Editing a nanobody against an Atopobiaceae PRD domain

The target is a PRD domain-containing protein from Atopobiaceae, possibly just one domain of it. Its site is mostly helical, with hydrophobic patches among charged side chains.

Target sequence: MERDELDERIEVLRSCGFVDDAQARELEGMAEALVRECGVSRESEVLATLVTHVAAALRRVREGEPITPLAPETLQDVRESPVYEEALRIQRELLDIISTELPDAEKDFVLVHVGGLLLSQANE

Starting nanobody: QVQLVESGGGLVQAGGSLRLSCAASGRVSRRIMMGWFRQAPGKEREFVAVVFPSDGFIDYAHSVKGRFTISRDNAKNTVYLQMNSLKPEDTAVYYCAVFATTTSGRLPTYWGQGTQVTVSS

The two are predicted to dock like this:
Amino acid sequence: MERDELDERIEVLRSCGFVDDAQARELEGMAEALVRECGVSRESEVLATLVTHVAAALRRVREGEPITPLAPETLQDVRESPVYEEALRIQRELLDIISTELPDAEKDFVLVHVGGLLLSQANE
Amino acid sequence: QVQLVESGGGLVQAGGSLRLSCAASGRVSRRIMMGWFRQAPGKEREFVAVVFPSDGFIDYAHSVKGRFTISRDNAKNTVYLQMNSLKPEDTAVYYCAVFATTTSGRLPTYWGQGTQVTVSS
């Protein structure tokens, strides 16, 4: 069976050691949820970027690497965004799919990426 | 088939700089990720820096952030690693890697032979 580009991205993330087999399946589930909830194409660059950022967050957590938190101004801009409540709902759904508990700083970055995805869909 | 050839390794004093190059030859359908990994004696191979060409996503291992920079030259099919402020802990064999699809739809990983970097104290 031929792989699509998103499947290829997840396989590369697994094979280079960002995620293990179980986490790769979680990324697949996360991508499926985003296609369903946001109507985003599986071929979307924004979706692939979000998946890649979550994989990087999983690597950082496994390696004990902290991430620099978002600036307070950026967080306030996100809270004032017209997509904020929807982004927060979706972020929570994605975090339920991922078995690893992410630090708050990483959850905030996931929220920003979900918000960006929603805004990209609104401009179509 | 892709062949990867690394160059630029060597012996350098702590605080010094090196620039690694990785030239790719051969044809693939699409490059998904290009990057640098390293392996010190007695340790597992570890991620150093990667780039995903389609969206430009770049990531670095925490231990090298701010000191190392990955870049590429698409016209020459070459990826670079600029290593500044080198530390003895950076001593390792550095491998170039390309994750790509072939025309048959397979997803092979291509690795270079490695180039030794030794940082003396």

Residues are numbered sequentially along each chain, without an antibody numbering scheme. All structures and binding effects come from evaluating modelled interfaces, not from measurement. Each variant is built from and compared with the running best, initially the starting nanobody. Edited residues belong to the binder, and their contact partners to the target.

1. Q: Ile32 in CDR1 rests against target Glu8 and Val12. What does p.Ile32Val do? A: It is predicted to impair binding greatly. Val32 makes no lasting contact, and binder Arg30 loses target Glu5 and Glu8, though binder Arg31 reaches Glu5. Isoleucine's extra carbon probably helps seat the loop against the helix.

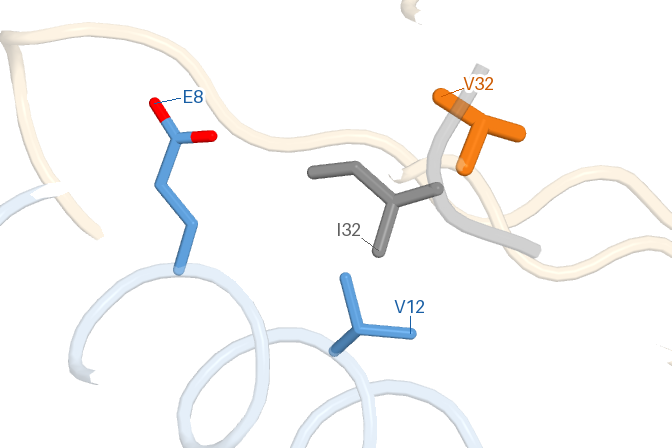
The edit p.Ile32Val beside Glu8 and Val12, with the old side chain gray, the new one orange and target residues blue. Only one of the repeated predictions is pictured each time, with dashes for its possible hydrogen bonds; only those that persist from model to model count as bonds in the text.

2. Q: Arg30 pairs with target Glu8, Asp55 with Arg9, and Ile32 and Phe99 both cover Val12. How do p.Arg30Ser, p.Ile32Ser, p.Asp55Trp and p.Phe99Asn fare together? A: The variant is far less likely to bind, by the model. No reliable pose emerges, plausibly because two salt bridges and two hydrophobic side chains go at once.

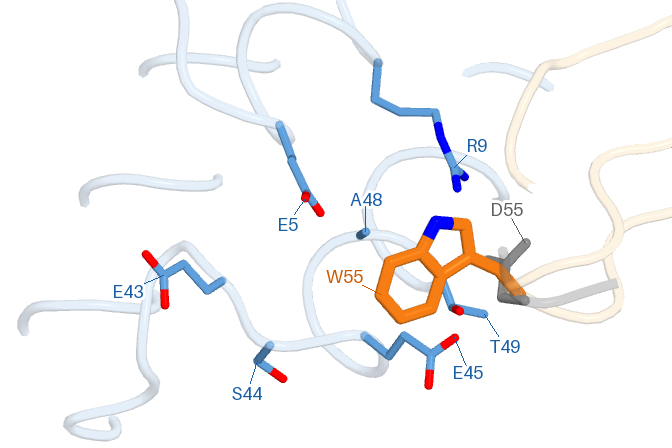
The edit p.Asp55Trp, overlaid on the earlier pose, near target Arg9, Glu45 and Thr49.

3. Q: Arg30, Asp55 and Asp59 form salt bridges with target Glu8, Arg9 and Arg59, while Leu107 touches Glu11 and Val12. What follows from p.Arg30Leu, p.Asp55Asn, p.Asp59Pro and p.Leu107Arg? A: They are expected to hurt badly. The model cannot place the binder with confidence. Removing three complementary charges is a likely cause, though no edit is isolated.

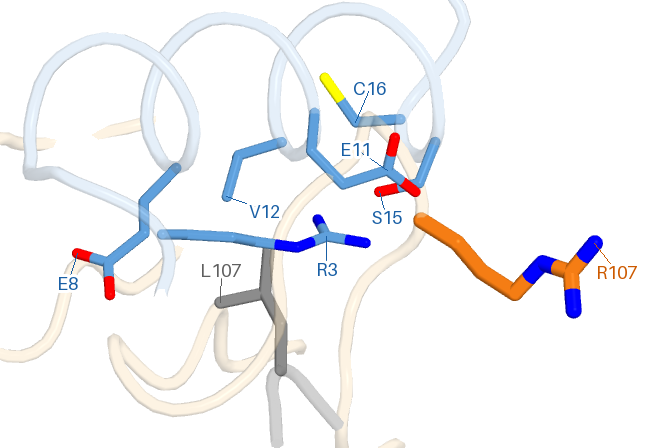
The edit p.Leu107Arg, overlaid on the earlier pose, near target Glu8, Glu11 and Val12.

4. Q: Ser54 in CDR2 hydrogen-bonds to target Arg9. What is the effect of p.Ser54Asp? A: Binding is predicted to be severely impaired, and no dependable pose is found. Aspartate might seem a natural partner for arginine, but binder Asp55 already fills that role and target Glu45 is nearby. Another negative charge may be repelled.

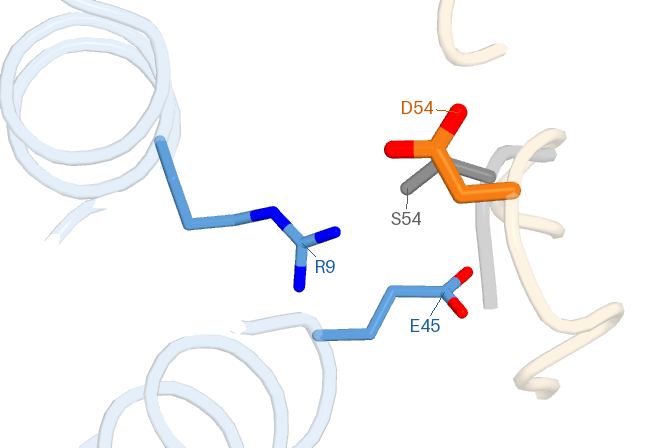
The edit p.Ser54Asp, overlaid on the earlier pose, near target Arg9 and Glu45.

5. Q: Ser29 in CDR1 has no regular target contact. What does p.Ser29Arg change? A: It is predicted to improve binding, and this variant becomes the running best. Arg29 forms a salt bridge with target Glu8, suggesting that a long, positive side chain suits this acidic stretch. Binder Leu107 trades target Val12 for Arg3 and Glu8, while binder Ile32 loses Glu8.

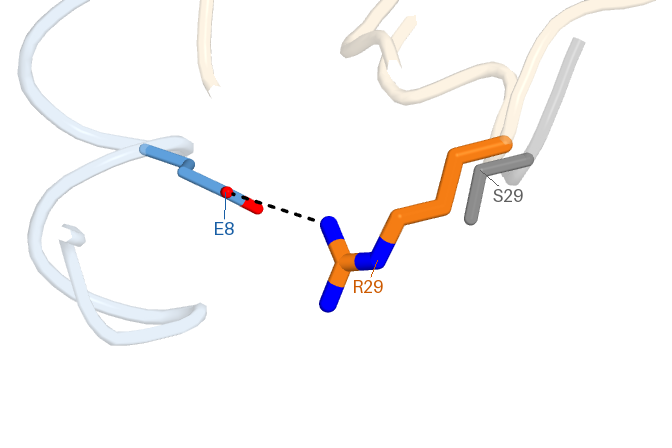
The edit p.Ser29Arg beside target Glu8.

6. Q: Arg31 and Pro53 lack steady contacts, Phe57 lies against target Thr52 and His53, and Thr101 hydrogen-bonds to Glu8. What comes of p.Arg31Thr, p.Pro53Val, p.Phe57Trp and p.Thr101Val? A: The variant is more likely to bind, by the model, and all four edits join Arg29 in the running best. Trp57 spans target Phe18, Thr52 and Ala56, Val101 leans on Glu8, and positions 31 and 53 still lack contacts. Binder Arg29 gains target Glu2 and Ile32 regains Glu8, while Asp55 loses Glu45 and Thr49. Broader packing may contribute, but the credit belongs to the group.

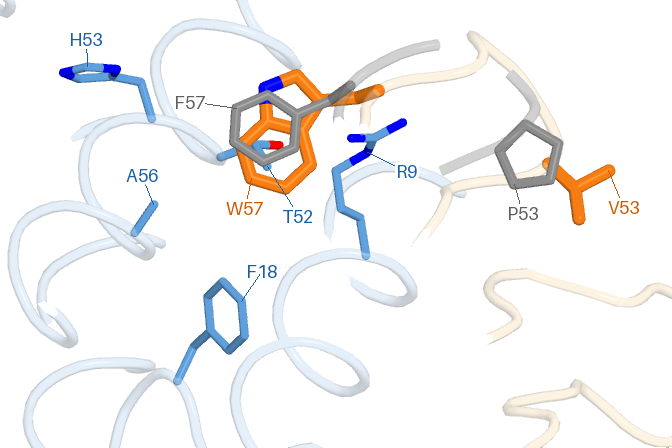
The edits p.Phe57Trp and p.Pro53Val near target Arg9, Phe18, Thr52, His53 and Ala56.

7. Q: Arg29 bridges target Glu2 and Glu8, Ile32 covers Glu8 and Val12, Asp55 pairs with Arg9, and Leu107 touches Arg3, Glu8 and Glu11. How do p.Arg29Ile, p.Ile32Val, p.Asp55Met and p.Leu107Lys compare? A: A large impairment of binding is predicted, with no trustworthy pose. Val32 was already unfavorable alone, and removing two charged partners probably adds to the cost.

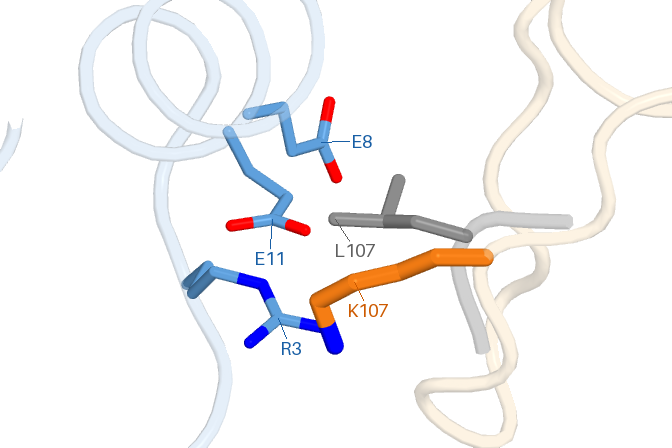
The edit p.Leu107Lys, overlaid on the earlier pose, near target Arg3, Glu8 and Glu11.

8. Q: Pro108 in CDR3 makes no sustained target contact. What happens with p.Pro108Lys? A: It is expected to hurt greatly. Lys108 makes none either, yet binder Arg29 loses both salt bridges and Val101 leaves target Glu8, while binder Asp55 gains Glu45. The effect seems indirect, perhaps through loop shape, and the contacts do not settle its cause.

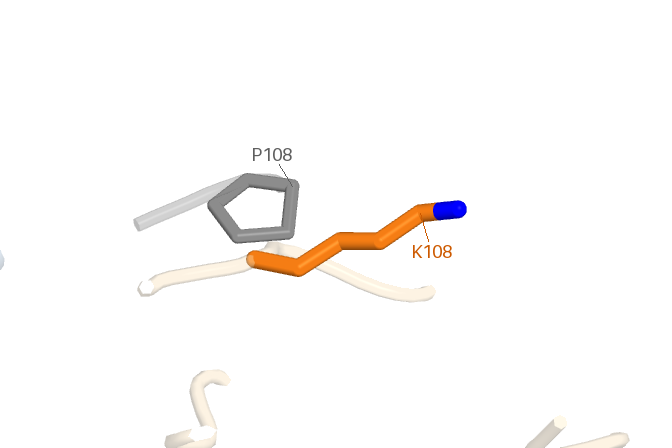
The edit p.Pro108Lys, with no target residue close enough to draw.

9. Q: Phe99 in CDR3 covers target Val12, Ser15 and Cys16. What does p.Phe99Ile do? A: By the model, binding becomes much less likely. Ile99 touches the same three residues, but binder Arg29, Arg30 and Asp59 lose target Glu8, Glu5 and Phe18, respectively, and binder His62 gains a backbone hydrogen bond to Glu65. A broad ring may fit this patch better than a branched chain.

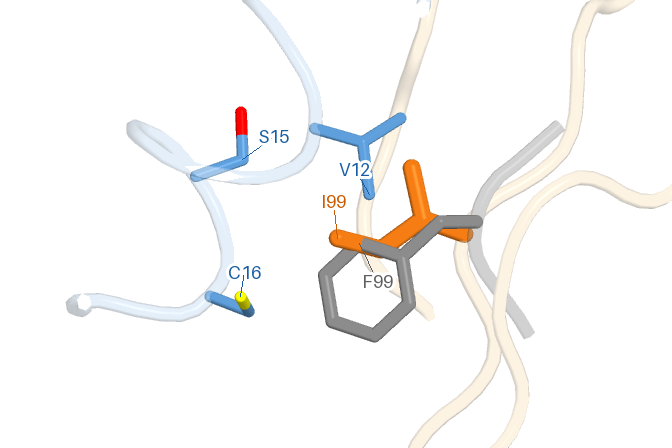
The edit p.Phe99Ile against target Val12, Ser15 and Cys16.

10. Q: Trp57 meets target Phe18, Thr52 and Ala56, Phe99 meets Val12, Ser15 and Cys16, and Met34 and Thr103 have no steady partners. What results from p.Met34Ala, p.Trp57Tyr, p.Phe99His and p.Thr103Leu? A: They are expected to hurt. Tyr57 sits on target Thr52 and His53, and His99 keeps its neighbors while hydrogen-bonding to Ser15. Despite some new contacts elsewhere, binder Arg29 loses both bridges and Met33 leaves target Cys16. More polar rings may suit these patches less well, though the edits cannot be separated.

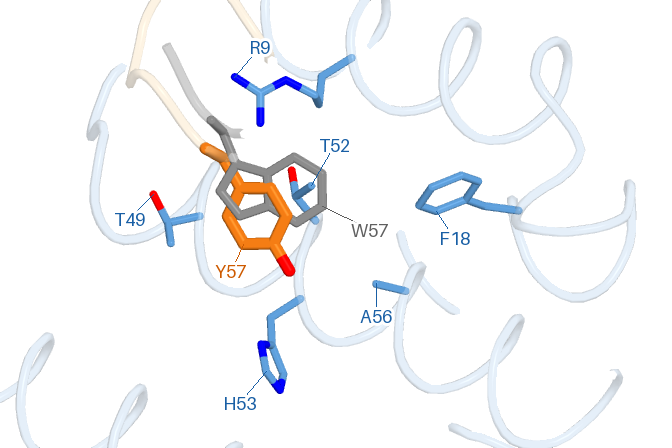
The edit p.Trp57Tyr near target Phe18, Thr52, His53 and Ala56.

11. Q: Arg30 engages target Glu5 and Glu8, Val50 grazes Phe18, Phe52 nestles among Arg9, Val12, Leu13 and Thr52, and Asp55 pairs with Arg9. What about p.Arg30Lys, p.Val50Leu, p.Phe52Thr and p.Asp55Tyr? A: The variant is far less likely to bind, by the model. It docks differently: Lys30 skims target Glu45 and Thr49, Leu50 meets Phe18, binder Thr52 meets His53, and Tyr55 reaches Leu70 and Phe109. Losing the central ring and neighboring salt bridge may release the original pose.

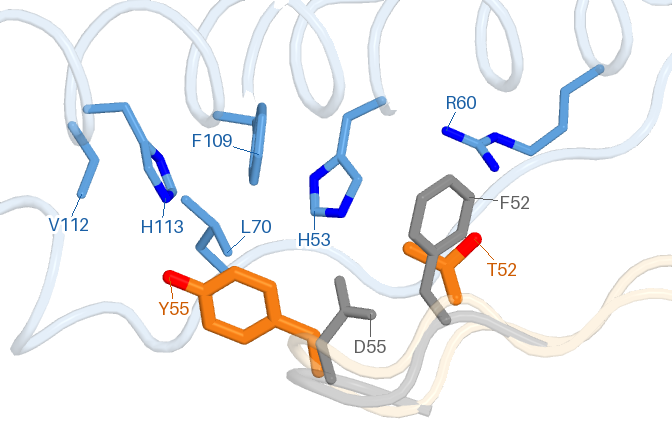
The edits p.Phe52Thr and p.Asp55Tyr near target His53, Leu70 and Phe109, with the old binder overlaid on the variant's pose.

12. Q: Arg29 pairs with target Glu2 and Glu8, Met33 and Phe52 share Val12, and Leu107 touches Arg3, Glu8 and Glu11. How do p.Arg29Tyr, p.Met33Ser, p.Phe52Glu and p.Leu107Trp fare? A: They are predicted to impair binding severely, leaving the pose uncertain. Serine and glutamate are probably poor replacements over the hydrophobic center of the site.

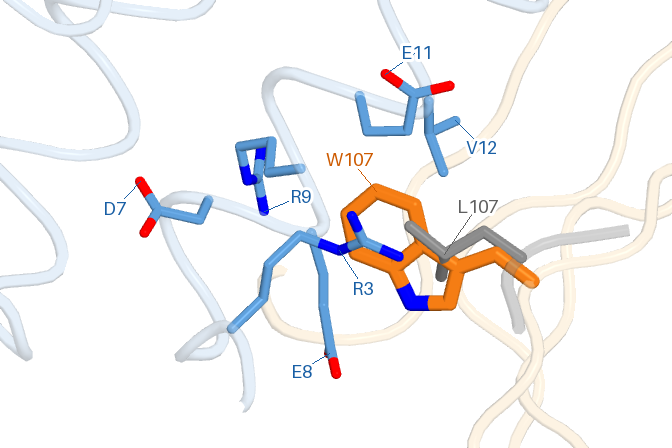
The edit p.Leu107Trp, overlaid on the earlier pose, near target Arg3, Glu8, Glu11 and Val12.

13. Q: Phe99 covers target Val12, Ser15 and Cys16, Gly105 makes a backbone hydrogen bond with Arg3, Leu107 touches Arg3, Glu8 and Glu11, and Thr109 brushes Ser15. What follows from p.Phe99Trp, p.Gly105Leu, p.Leu107Ile and p.Thr109Ile? A: Predicted binding is essentially unchanged, so the running best stays. Trp99 covers target Val12 and Cys16 and hydrogen-bonds to Ser15. Leu105 only grazes Met1 and Arg3, Ile107 meets Glu8, Glu11 and Val12, and Ile109 rests on Ser15. This packing may offset contacts lost by binder Arg29, Arg30 and Val101.

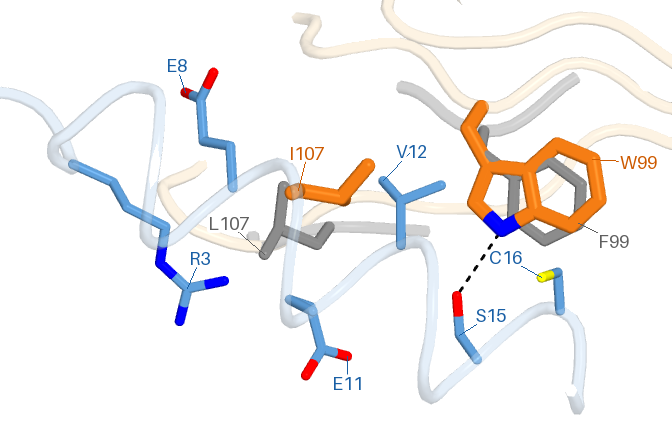
The edits p.Leu107Ile and p.Phe99Trp near target Glu8, Glu11, Val12, Ser15 and Cys16.

14. Q: Trp57 spans target Phe18, Thr52 and Ala56, while Thr31, Met34 and Pro108 have no lasting contacts. What do p.Thr31Val, p.Met34Ala, p.Trp57Phe and p.Pro108Ile do? A: The variant is about as likely to bind, by the model, and is not carried forward. Phe57 returns to target Thr52 and His53, and binder Asp55 regains Glu45 and Thr49, while binder Arg29 and Val101 lose Glu8. Neither Trp57 nor Pro108 appears indispensable, so the earlier cost at position 108 may reflect lysine itself.

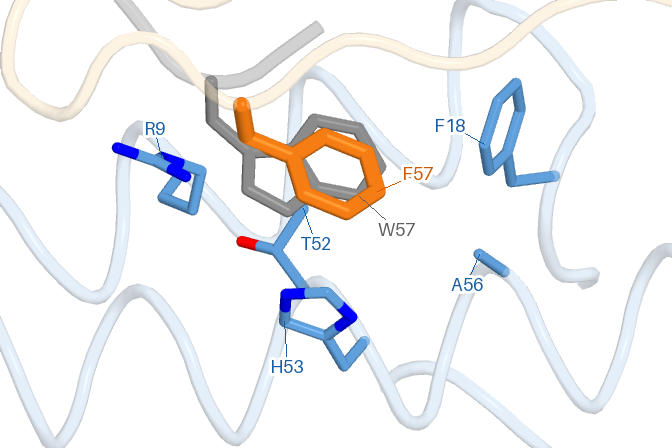
The edit p.Trp57Phe near target Phe18, Thr52, His53 and Ala56.

15. Q: Arg29 and Arg30 both pair with target Glu8, Phe52 contacts Arg9, Val12, Leu13 and Thr52, and Thr109 brushes Ser15. What comes of p.Arg29Lys, p.Arg30Leu, p.Phe52Ser and p.Thr109Gln? A: They are expected to hurt badly, and no convincing pose results. Lysine preserves one charge, but probably cannot compensate for losing Arg30 and the central ring.

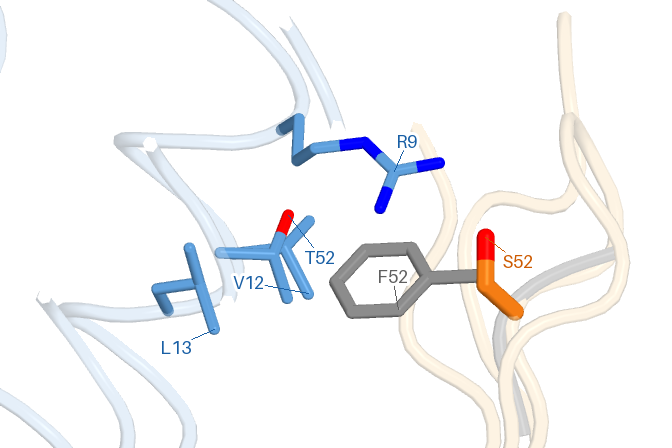
The edit p.Phe52Ser, overlaid on the earlier pose, near target Arg9, Val12, Leu13 and Thr52.

16. Q: Arg30 lies along target Glu5 and forms a salt bridge with Glu8. What does p.Arg30Gly do? A: This edit is predicted to impair binding greatly. The binder adopts another pose, with Gly30 only just reaching target Glu45. Arginine's reach and charge apparently anchor CDR1, even with Arg29 next door.

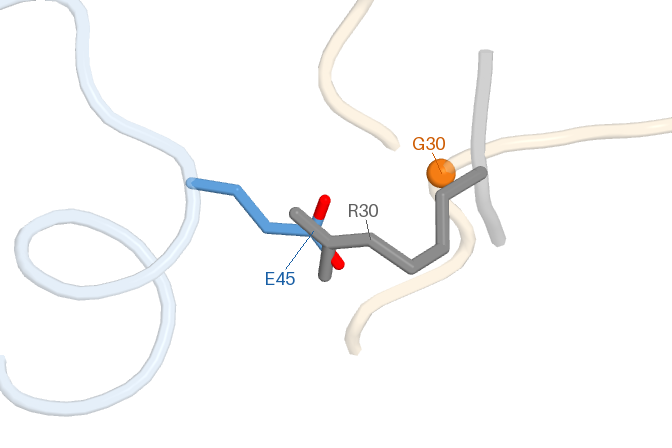
The edit p.Arg30Gly near target Glu45, with the old binder overlaid on the variant's pose.

17. Q: Arg29 and Arg30 pair with target Glu8, Trp57 and Asp59 touch Phe18, and Asp59 also pairs with Arg59. How do p.Arg29His, p.Arg30Tyr, p.Trp57Glu and p.Asp59Glu compare? A: Binding is much less likely, by the model, with no credible pose. Removing both arginines and placing a charge on a largely nonpolar patch could each contribute.

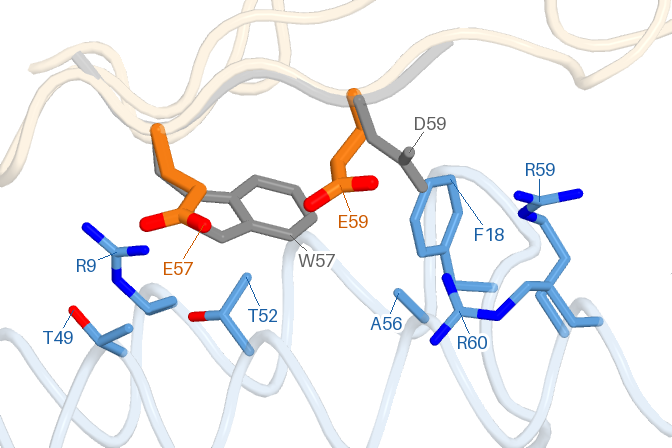
The edits p.Trp57Glu and p.Asp59Glu, overlaid on the earlier pose, near target Phe18, Thr52, Ala56 and Arg59.

The overall best is variant 6, carrying p.Ser29Arg, p.Arg31Thr, p.Pro53Val, p.Phe57Trp and p.Thr101Val. Its interface is confidently modelled, and it is predicted to bind far better than the starting nanobody.

Final sequence: QVQLVESGGGLVQAGGSLRLSCAASGRVRRTIMMGWFRQAPGKEREFVAVVFVSDGWIDYAHSVKGRFTISRDNAKNTVYLQMNSLKPEDTAVYYCAVFAVTTSGRLPTYWGQGTQVTVSS

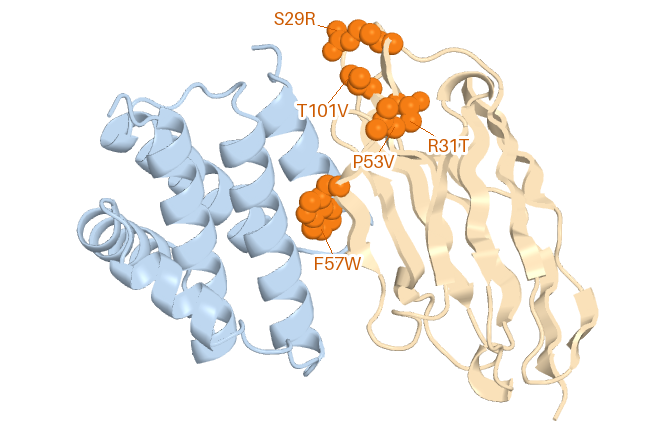
The final complex, with the target pale blue, the binder pale orange and side chains that differ from the start as orange spheres.

The predictions favor a hydrophobic center flanked by complementary charges. Binder Ile32, Met33, Phe52 and Phe99 cover the helix around target Val12. Position 32 prefers isoleucine to valine, and position 99 a large aromatic ring, with tryptophan tolerated in one combination. Tryptophan or phenylalanine at binder position 57 suits the surface around target Thr52, and leucine or isoleucine at 107 suits the edge by Glu11.

Around that center, the model favors binder Arg29 and Arg30 facing the acidic stretch at target Glu8, and neutral Ser54 beside Asp55 at target Arg9. Binder Asp59 pairs with target Arg59. Support for positions 33, 52, 55, 57, 59 and 107 rests on contacts and combined edits only. The predictions argue against removing Arg30, adding aspartate at 54 or lysine at 108, and making the central side chains smaller or more polar.